# Antibody mutations at a Sphingomonas helix-turn-helix protein

The target is a sigma factor-like helix-turn-helix DNA-binding protein from an unclassified Sphingomonas: MTRRAREAAELVRLAAAIDTLPMAERAVYLLGAVDGLDYPRIGFRLGLSVEEVERLTASAVLAVSRALDRDDEPQKPQE

The starting binder is an antibody Fv: VH: EVQLVQSGAEVKKPGESLKISCKGSGYDVTNLYLGWVRQMPGKGLEWMGIIGVDDSDTRYSPSFQGQVTISADKSITTAYLQWSSLKASDTAMYYCARLRVSLNESTLHWGQGTLVTVSS VL: DIVMTQTPLSSPVTLGQPASISCRSSQSDLLLVLRLLTYWLQQRPGQPPRLLIYEASKRASGVPDRFSGSGAGTDFTLKISRVEAEDVGVYYCMQSAEEPATFGGGTKVEIK

Here is the predicted structure of the unmutated complex.
Amino acid sequence: MTRRAREAAELVRLAAAIDTLPMAERAVYLLGAVDGLDYPRIGFRLGLSVEEVERLTASAVLAVSRALDRDDEPQKPQE
Amino acid sequence: EVQLVQSGAEVKKPGESLKISCKGSGYDVTNLYLGWVRQMPGKGLEWMGIIGVDDSDTRYSPSFQGQVTISADKSITTAYLQWSSLKASDTAMYYCARLRVSLNESTLHWGQGTLVTVSS
Amino acid sequence: DIVMTQTPLSSPVTLGQPASISCRSSQSDLLLVLRLLTYWLQQRPGQPPRLLIYEASKRASGVPDRFSGSGAGTDFTLKISRVEAEDVGVYYCMQSAEEPATFGGGTKVEIK
């Protein structure tokens, strides 16, 4: 697998991970990463406390990190 | 049970001041963000602004910046909408509303509305 | 500000027939967030609005399954598969993806 092909596959896995996040985690992640909002502004937009935004951010970042660290195939639903 | 309960209807003359309220019953103030929405007679909905009840952090839609004051009293879980000098064009129904995006759903709760009539 | 352009303005419908309402966002560079934070509201005569659809396509609690929402890009659609008398009212799309939150102009659904 070439470097370019591996990077493309990692981007696809990342997009899939973002798609499977619960709604609030996805919203928090995208508002932070795409719009560049800080935690208080994200909370203001979504009706969440800063503590809730912190937890949701940590959970979303962990899911993204797992997608980047995974082998080239996720496990089947048998797990 | 959670509710948004607004103050009663008002009949006013141009130039008078007014402060209407929205009380959140059963809410935790630490994540309570209340917005105000105007609906002029026979017209659509217009977002006016929003306030965090706990910290009074307030954002206005551009059309309403400087036209009204939004404030809160966290000790009674209440947001306010206030005019220093009413105009006839302020005649409308005013709703408070709360949007919350939680883990698996979004909710949007509405108060019952406060009718403000401003006429000579 | 994101403009939500809603059509039609009025939708007179025979009882039991379908209705379809469209909403288009002026903003295309927020597609993932826009779909996530796009809503449909129902306002029956003399009542406050109520949430019908969130995340462009998910029904709020207590909303009958004859209501469905969909979205592609900046285009969002609310459908009522078979209009009932209780569905009379004005329907609004709304976005909260960018401040300030904004509403569509509304679509009046009425029985003809």
């Amino acid at each position: 697998m070439t470097r370019r092909a591996r990077e493309a596959a990692e981007l696809v896995r990342l997009a899939a991970a973002i798609d499977t996040l619960p709604m609030a985690e996805r919203a928090v992640y995208l508002l932070g990463a795409v719009d560049g909002l800080d935690y208080p502004r994200i909370g203001f937009r979504l009706g969440l406390s800063v503590e809730e935004v912190e937890r949701l951010t940590a959970s979303a970042v962990l899911a993204v990190s797992r997608a980047l660290d995974r082998d080239d195939e996720p496990q089947k639903p048998q797990e | 049970e959670v509710q948004l309960v607004q103050s009663g209807a008002e009949v006013k003359k141009p130039g008078e001041s007014l402060k209407i309220s929205c009380k959140g019953s059963g809410y935790d103030v630490t994540n309570l963000y209340l917005g105000w929405v105007r609906q002029m007679p026979g017209k659509g909905l217009e977002w006016m602004g929003i306030i965090g009840v706990d910290d009074s952090d307030t954002r206005y839609s551009p059309s309403f910046q400087g036209q009204v004051t939004i404030s809160a009293d966290k000790s009674i879980t209440t947001a306010y909408l206030q005019w220093s000098s009413l105009k006839a064009s302020d005649t409308a129904m005013y709703y408070c509303a709360r949007l919350r995006v939680s883990l698996n759903e979004s909710t949007l709760h509405w108060g019952q509305g406060t009718l403000v009539t401003v006429s000579s | 500000d994101i403009v939500m352009t809603q059509t039609p303005l009025s939708s007179p419908v025979t009882l039991g027939q379908p209705a379809s309402i469209s909403c288009r966002s002026s903003q295309s560079d927020l597609l993932l967030v826009l779909r996530l934070l796009t809503y449909w509201l129902q306002q029956r005569p003399g009542q406050p609005p109520r949430l019908l659809i969130y995340e462009a396509s998910k029904r709020a609690s207590g909303v009958p399954d004859r209501f469905s929402g969909s979205g592609a890009g900046t285009d969002f659609t609310l459908k009522i598969s078979r209009v009932e008398a209780e569905d009379v009212g004005v329907y609004y799309c709304m976005q909260s993806a960018e401040e300030p939150a904004t509403f569509g102009g509304g679509t009046k659904v009425e029985i003809k």

The site spans a helical stretch from M23 to D35, preceded by P22, and another from R41 to L46, followed by the G47–S49 loop and helical E52. Target residues have no prefix, while H: and L: mark the binder's heavy and light chains, each numbered sequentially. All structures and binding outcomes here come from computation, not measurement.

## H:Y33H + H:G52Y

Q: H:Y33 rests on G43, F44 and G47 and hydrogen-bonds to the L48 backbone, while H:G52 grazes F44. What do histidine and tyrosine do in their places?

A: Predicted affinity rises, making this variant the running best. H:H33 loses the hydrogen bond but extends its packing to L48, as does H:R100. H:Y52 makes little contact, so closer packing on the loop may explain the gain.

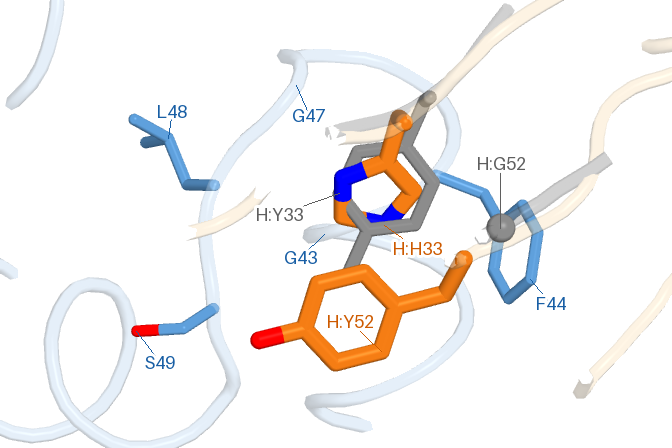
H:Y33H + H:G52Y near F44 and L48, with old side chains gray, new ones orange and target residues blue. In every panel, a dashed line is a polar contact in that particular model; the text goes by what most predictions agree on, which may be fewer bonds.

## H:H33N + L:S96D

Q: H:H33 covers G43, F44, G47 and L48, and L:S96 brushes R45. How do asparagine and aspartate compare?

A: They are predicted to diminish binding greatly. No reliable pose emerges, so blaming the lost ring is only an inference.

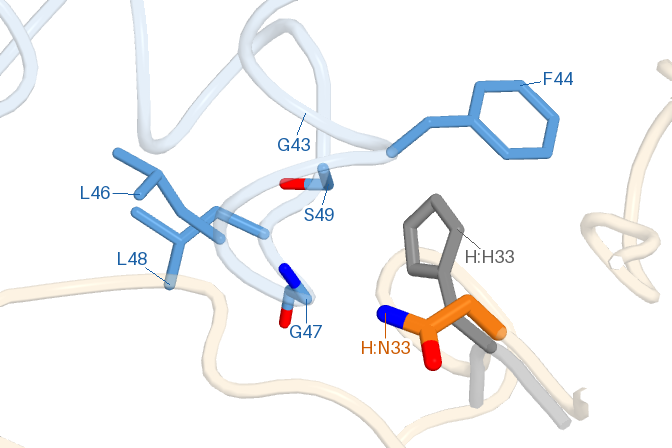
H:H33N overlaid on the earlier design's pose, near F44 and G47.

## H:I51W + L:L37I

Q: H:I51 scarcely reaches F44, and L:L37 sits against L46. What follows from tryptophan and isoleucine?

A: Predicted affinity falls. H:W51 finds no stable contact and L:I37 nearly loses L46, although H:Y52 gains contacts. Branching closer to the backbone may leave isoleucine short of L46.

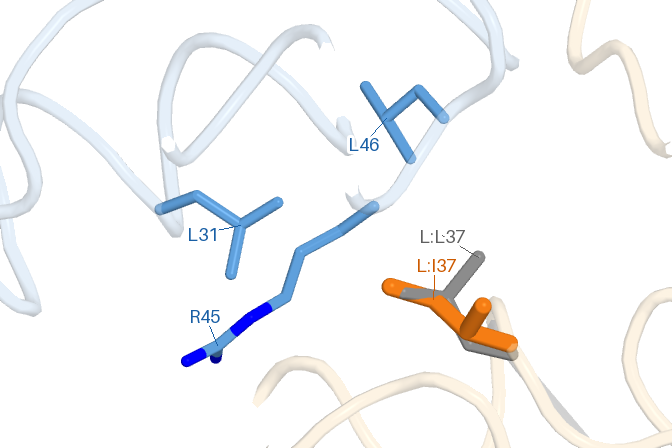
L:L37I near L31, R45 and L46.

## H:E105Y + L:S96Q

Q: H:E105 lightly touches M23, as L:S96 does R45. What happens with tyrosine and glutamine?

A: The calculation strongly disfavors the pair. Without a trustworthy pose, contacts cannot explain why.

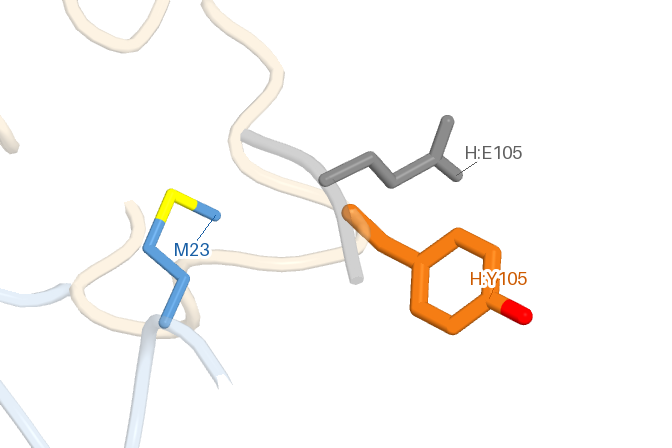
H:E105Y beside M23, placed on the earlier design's pose.

## H:R100Q + L:L30R

Q: H:R100 in CDR-H3 hydrogen-bonds to the G47 backbone, leans on L48 and forms a salt bridge with E52. L:L30 grazes D35. What if they become glutamine and arginine?

A: Predicted affinity falls steeply. L:R30 pairs with D35, but H:Q100 only skims L46 and G47. The new salt bridge apparently cannot replace what H:R100 supplies.

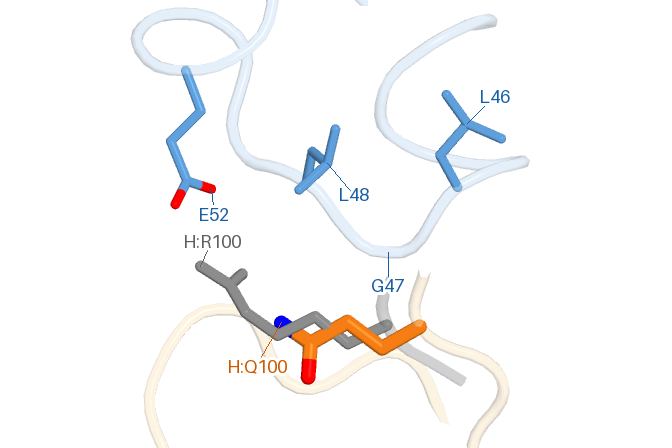
H:R100Q near G47, L48 and E52.

## H:N104P + L:E98D

Q: H:N104 has marginal contact with M23, and L:E98 with R45. How do proline and aspartate fare?

A: They are computed to be very unfavorable. L:D98 gains a salt bridge to R45, but H:P104 has no lasting contact and H:L103 loses its backbone hydrogen bond to M23. Proline may distort CDR-H3.

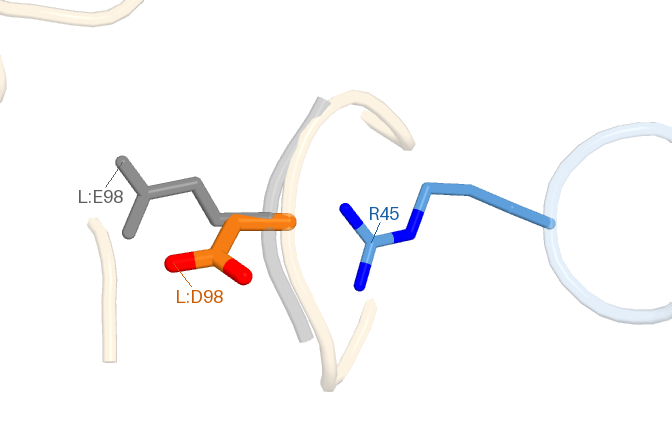
L:E98D beside R45.

## H:H33Y + L:V33L

Q: H:H33 lies across G43, F44, G47 and L48, while L:V33 meets target L30 and L31. What do tyrosine and leucine change?

A: They are predicted to boost binding and join the running best. H:Y33 regains the L48 backbone hydrogen bond, H:Y52 settles against F44, and L:L36 reaches M23. L:L33 keeps valine's partners. The hydroxyl and fuller hydrophobic packing may both contribute.

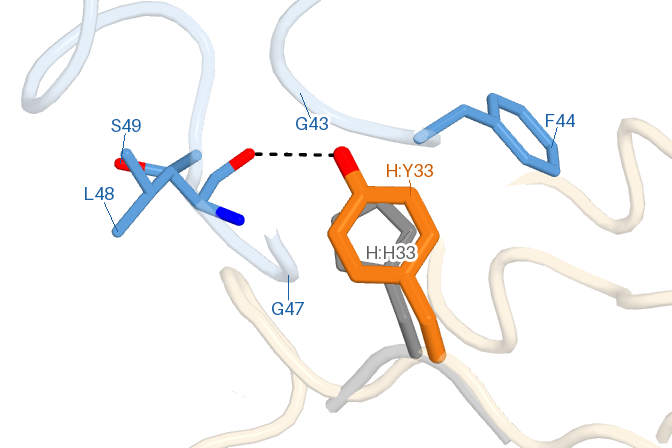
H:H33Y near F44, G47 and L48.

## H:Y33G + L:E98S

Q: H:Y33 again covers F44 and the loop, and L:E98 brushes R45. What comes of glycine and serine?

A: The variant is predicted to be highly deleterious and has no dependable pose. Removing the ring probably leaves a gap at the interface.

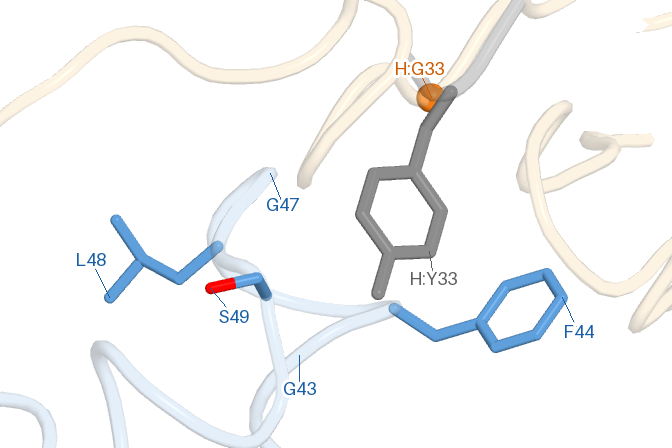
H:Y33G superimposed on the earlier design's pose, near F44 and G47.

## H:Y33N + H:L103D

Q: H:Y33 holds F44 and the loop, while H:L103 touches P22 and bonds backbone to backbone with M23 and A24. What about asparagine and aspartate?

A: Predicted affinity drops sharply. H:N33 hydrogen-bonds to the F44 backbone but loses the ring's packing. H:D103 bonds to the A24 and E25 backbones, close to E25's like charge. These polar contacts seem poor compensation for the ring.

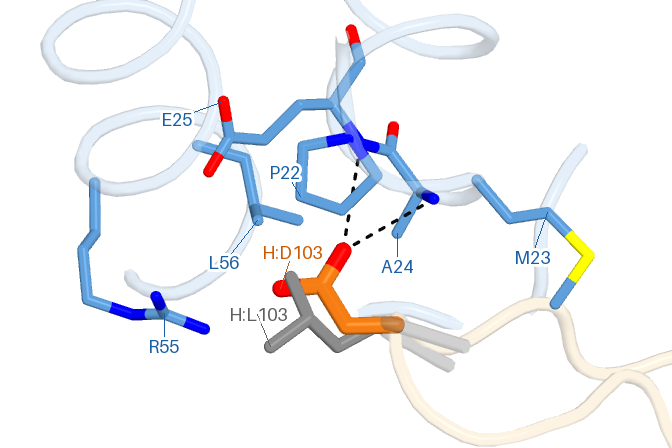
H:L103D near P22, A24 and E25.

## H:L103E + L:L30N

Q: H:L103 contacts P22, M23 and A24, and L:L30 hardly reaches D35. How do glutamate and asparagine perform?

A: The calculation favors them, and the variant becomes the running best. L:N30 packs against D35 and hydrogen-bonds to it. H:E103 keeps the M23 backbone bond but loses P22 and sits near acidic E25, so the asparagine is the likelier contributor, though it is not tested alone.

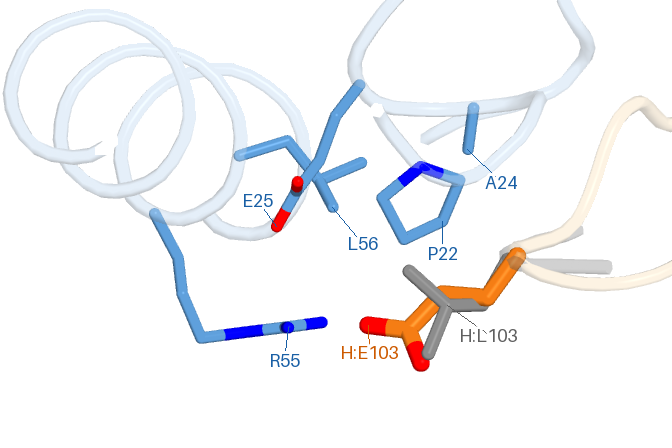
H:L103E near P22, E25 and R55.

## H:E103W + L:N30Y

Q: H:E103 bonds to the M23 backbone, and L:N30 to D35. What if both turn aromatic?

A: Predicted binding is greatly diminished. H:W103 reaches P22, E25 and L56, while L:Y30 lies on V34 and D35 without the hydrogen bond. Covering a carboxylate without bonding to it may cost more than the added packing returns.

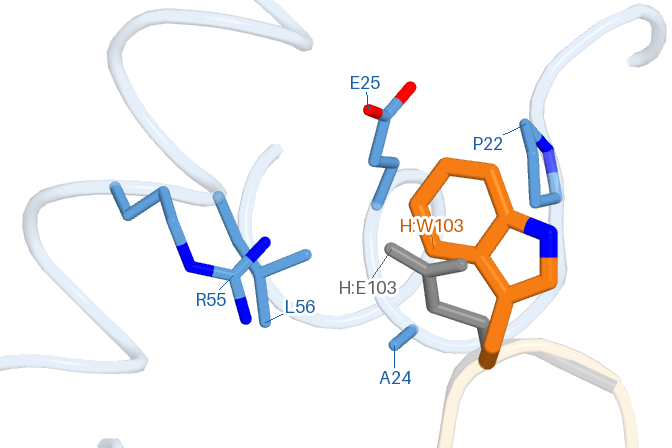
H:E103W near P22, E25 and L56.

## H:Y33H + H:Y52K

Q: H:Y33 and H:Y52 share F44, and the former also holds G43 and the loop. What do histidine and lysine bring?

A: The pair is predicted to be neutral, so the running best stands. H:H33 retains F44 and G47, and H:K52 just brushes F44. A smaller aromatic ring may suffice.

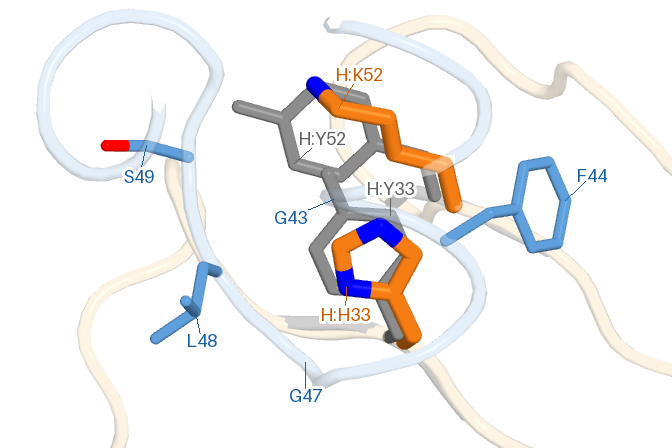
H:Y33H + H:Y52K near F44, G47 and L48.

## L:L34D + L:A97D

Q: L:L34 has no consistent target contact, and the L:A97 backbone hydrogen-bonds to R45. What does aspartate do at both?

A: The result is computed to be unfavorable. L:D34 stays out of contact and L:D97 keeps the bond, while L:N30 loses packing on D35. CDR-L1 may shift, but the contacts explain little.

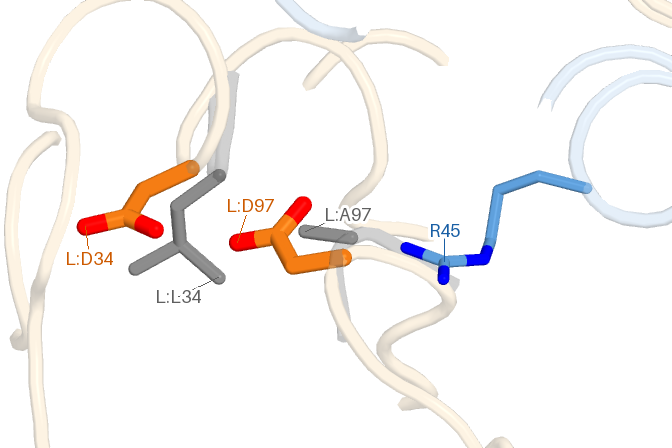
L:L34D + L:A97D with R45.

## H:Y33L + H:E103I

Q: H:Y33 spans G43, F44, G47 and L48, and H:E103 bonds to M23. How do leucine and isoleucine compare?

A: Predicted affinity falls a long way. H:I103 adds P22, while H:L33 keeps only F44 and G47. Histidine keeps those same partners in a neutral variant, so ring shape may matter, or isoleucine may carry its own cost.

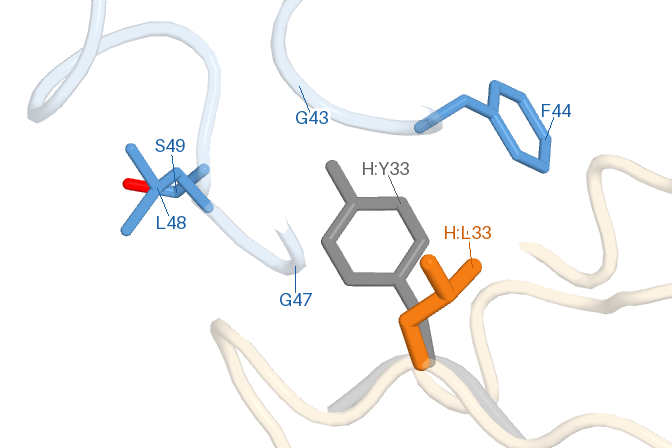
H:Y33L near F44, G47 and L48.

## H:Y33T + L:L33F

Q: H:Y33 rests on F44 and the loop, and L:L33 on target L30 and L31. What follows from threonine and phenylalanine?

A: They are strongly disfavored by the calculation, and the pose is uncertain. Ring loss at one position or crowding at the other could be responsible.

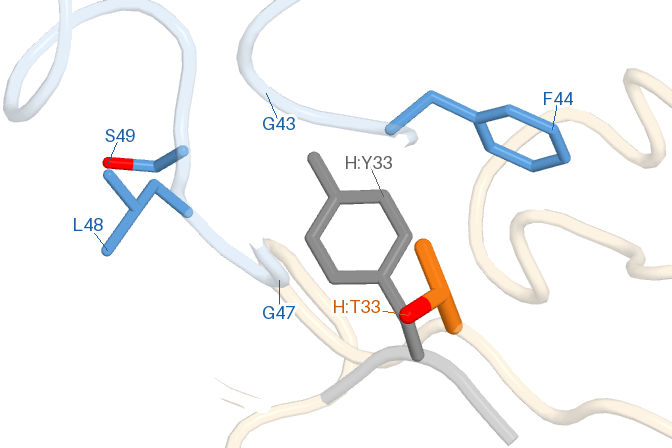
H:Y33T mapped onto the earlier design's pose, near F44 and G47.

## The final design and what the target wants

The overall best carries H:G52Y + H:L103E + L:L30N + L:V33L and is predicted to bind far better than the start: VH: EVQLVQSGAEVKKPGESLKISCKGSGYDVTNLYLGWVRQMPGKGLEWMGIIYVDDSDTRYSPSFQGQVTISADKSITTAYLQWSSLKASDTAMYYCARLRVSENESTLHWGQGTLVTVSS VL: DIVMTQTPLSSPVTLGQPASISCRSSQSDNLLLLRLLTYWLQQRPGQPPRLLIYEASKRASGVPDRFSGSGAGTDFTLKISRVEAEDVGVYYCMQSAEEPATFGGGTKVEIK

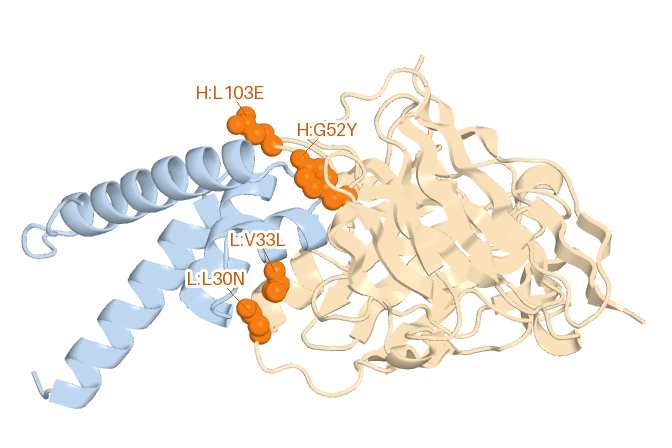
The final complex, with the target pale blue, the binder pale orange and side chains that differ from the start as orange spheres.

The predictions favor an aromatic ring, tyrosine or histidine, at H:33 against F44 and G47, with H:I50, H:Y52, H:D57 and H:R59 also gathered around F44. They favor arginine at H:100, facing E52, and a CDR-H3 backbone able to hydrogen-bond to M23, A24 and L46.

On the light chain, the favored design sets leucines at L:32, L:33, L:36 and L:37 against the hydrophobic helix surfaces. It offers D35 a small hydrogen-bond donor at L:30, and meets R26, R41 and R45 with glutamates at L:55 and L:99.

Because mutations come in pairs, individual effects remain inferences. Still, the predictions argue against nonaromatic residues at H:33, proline at H:104, replacing L:S96 with aspartate or glutamine, and trading the D35 hydrogen bond for bulk.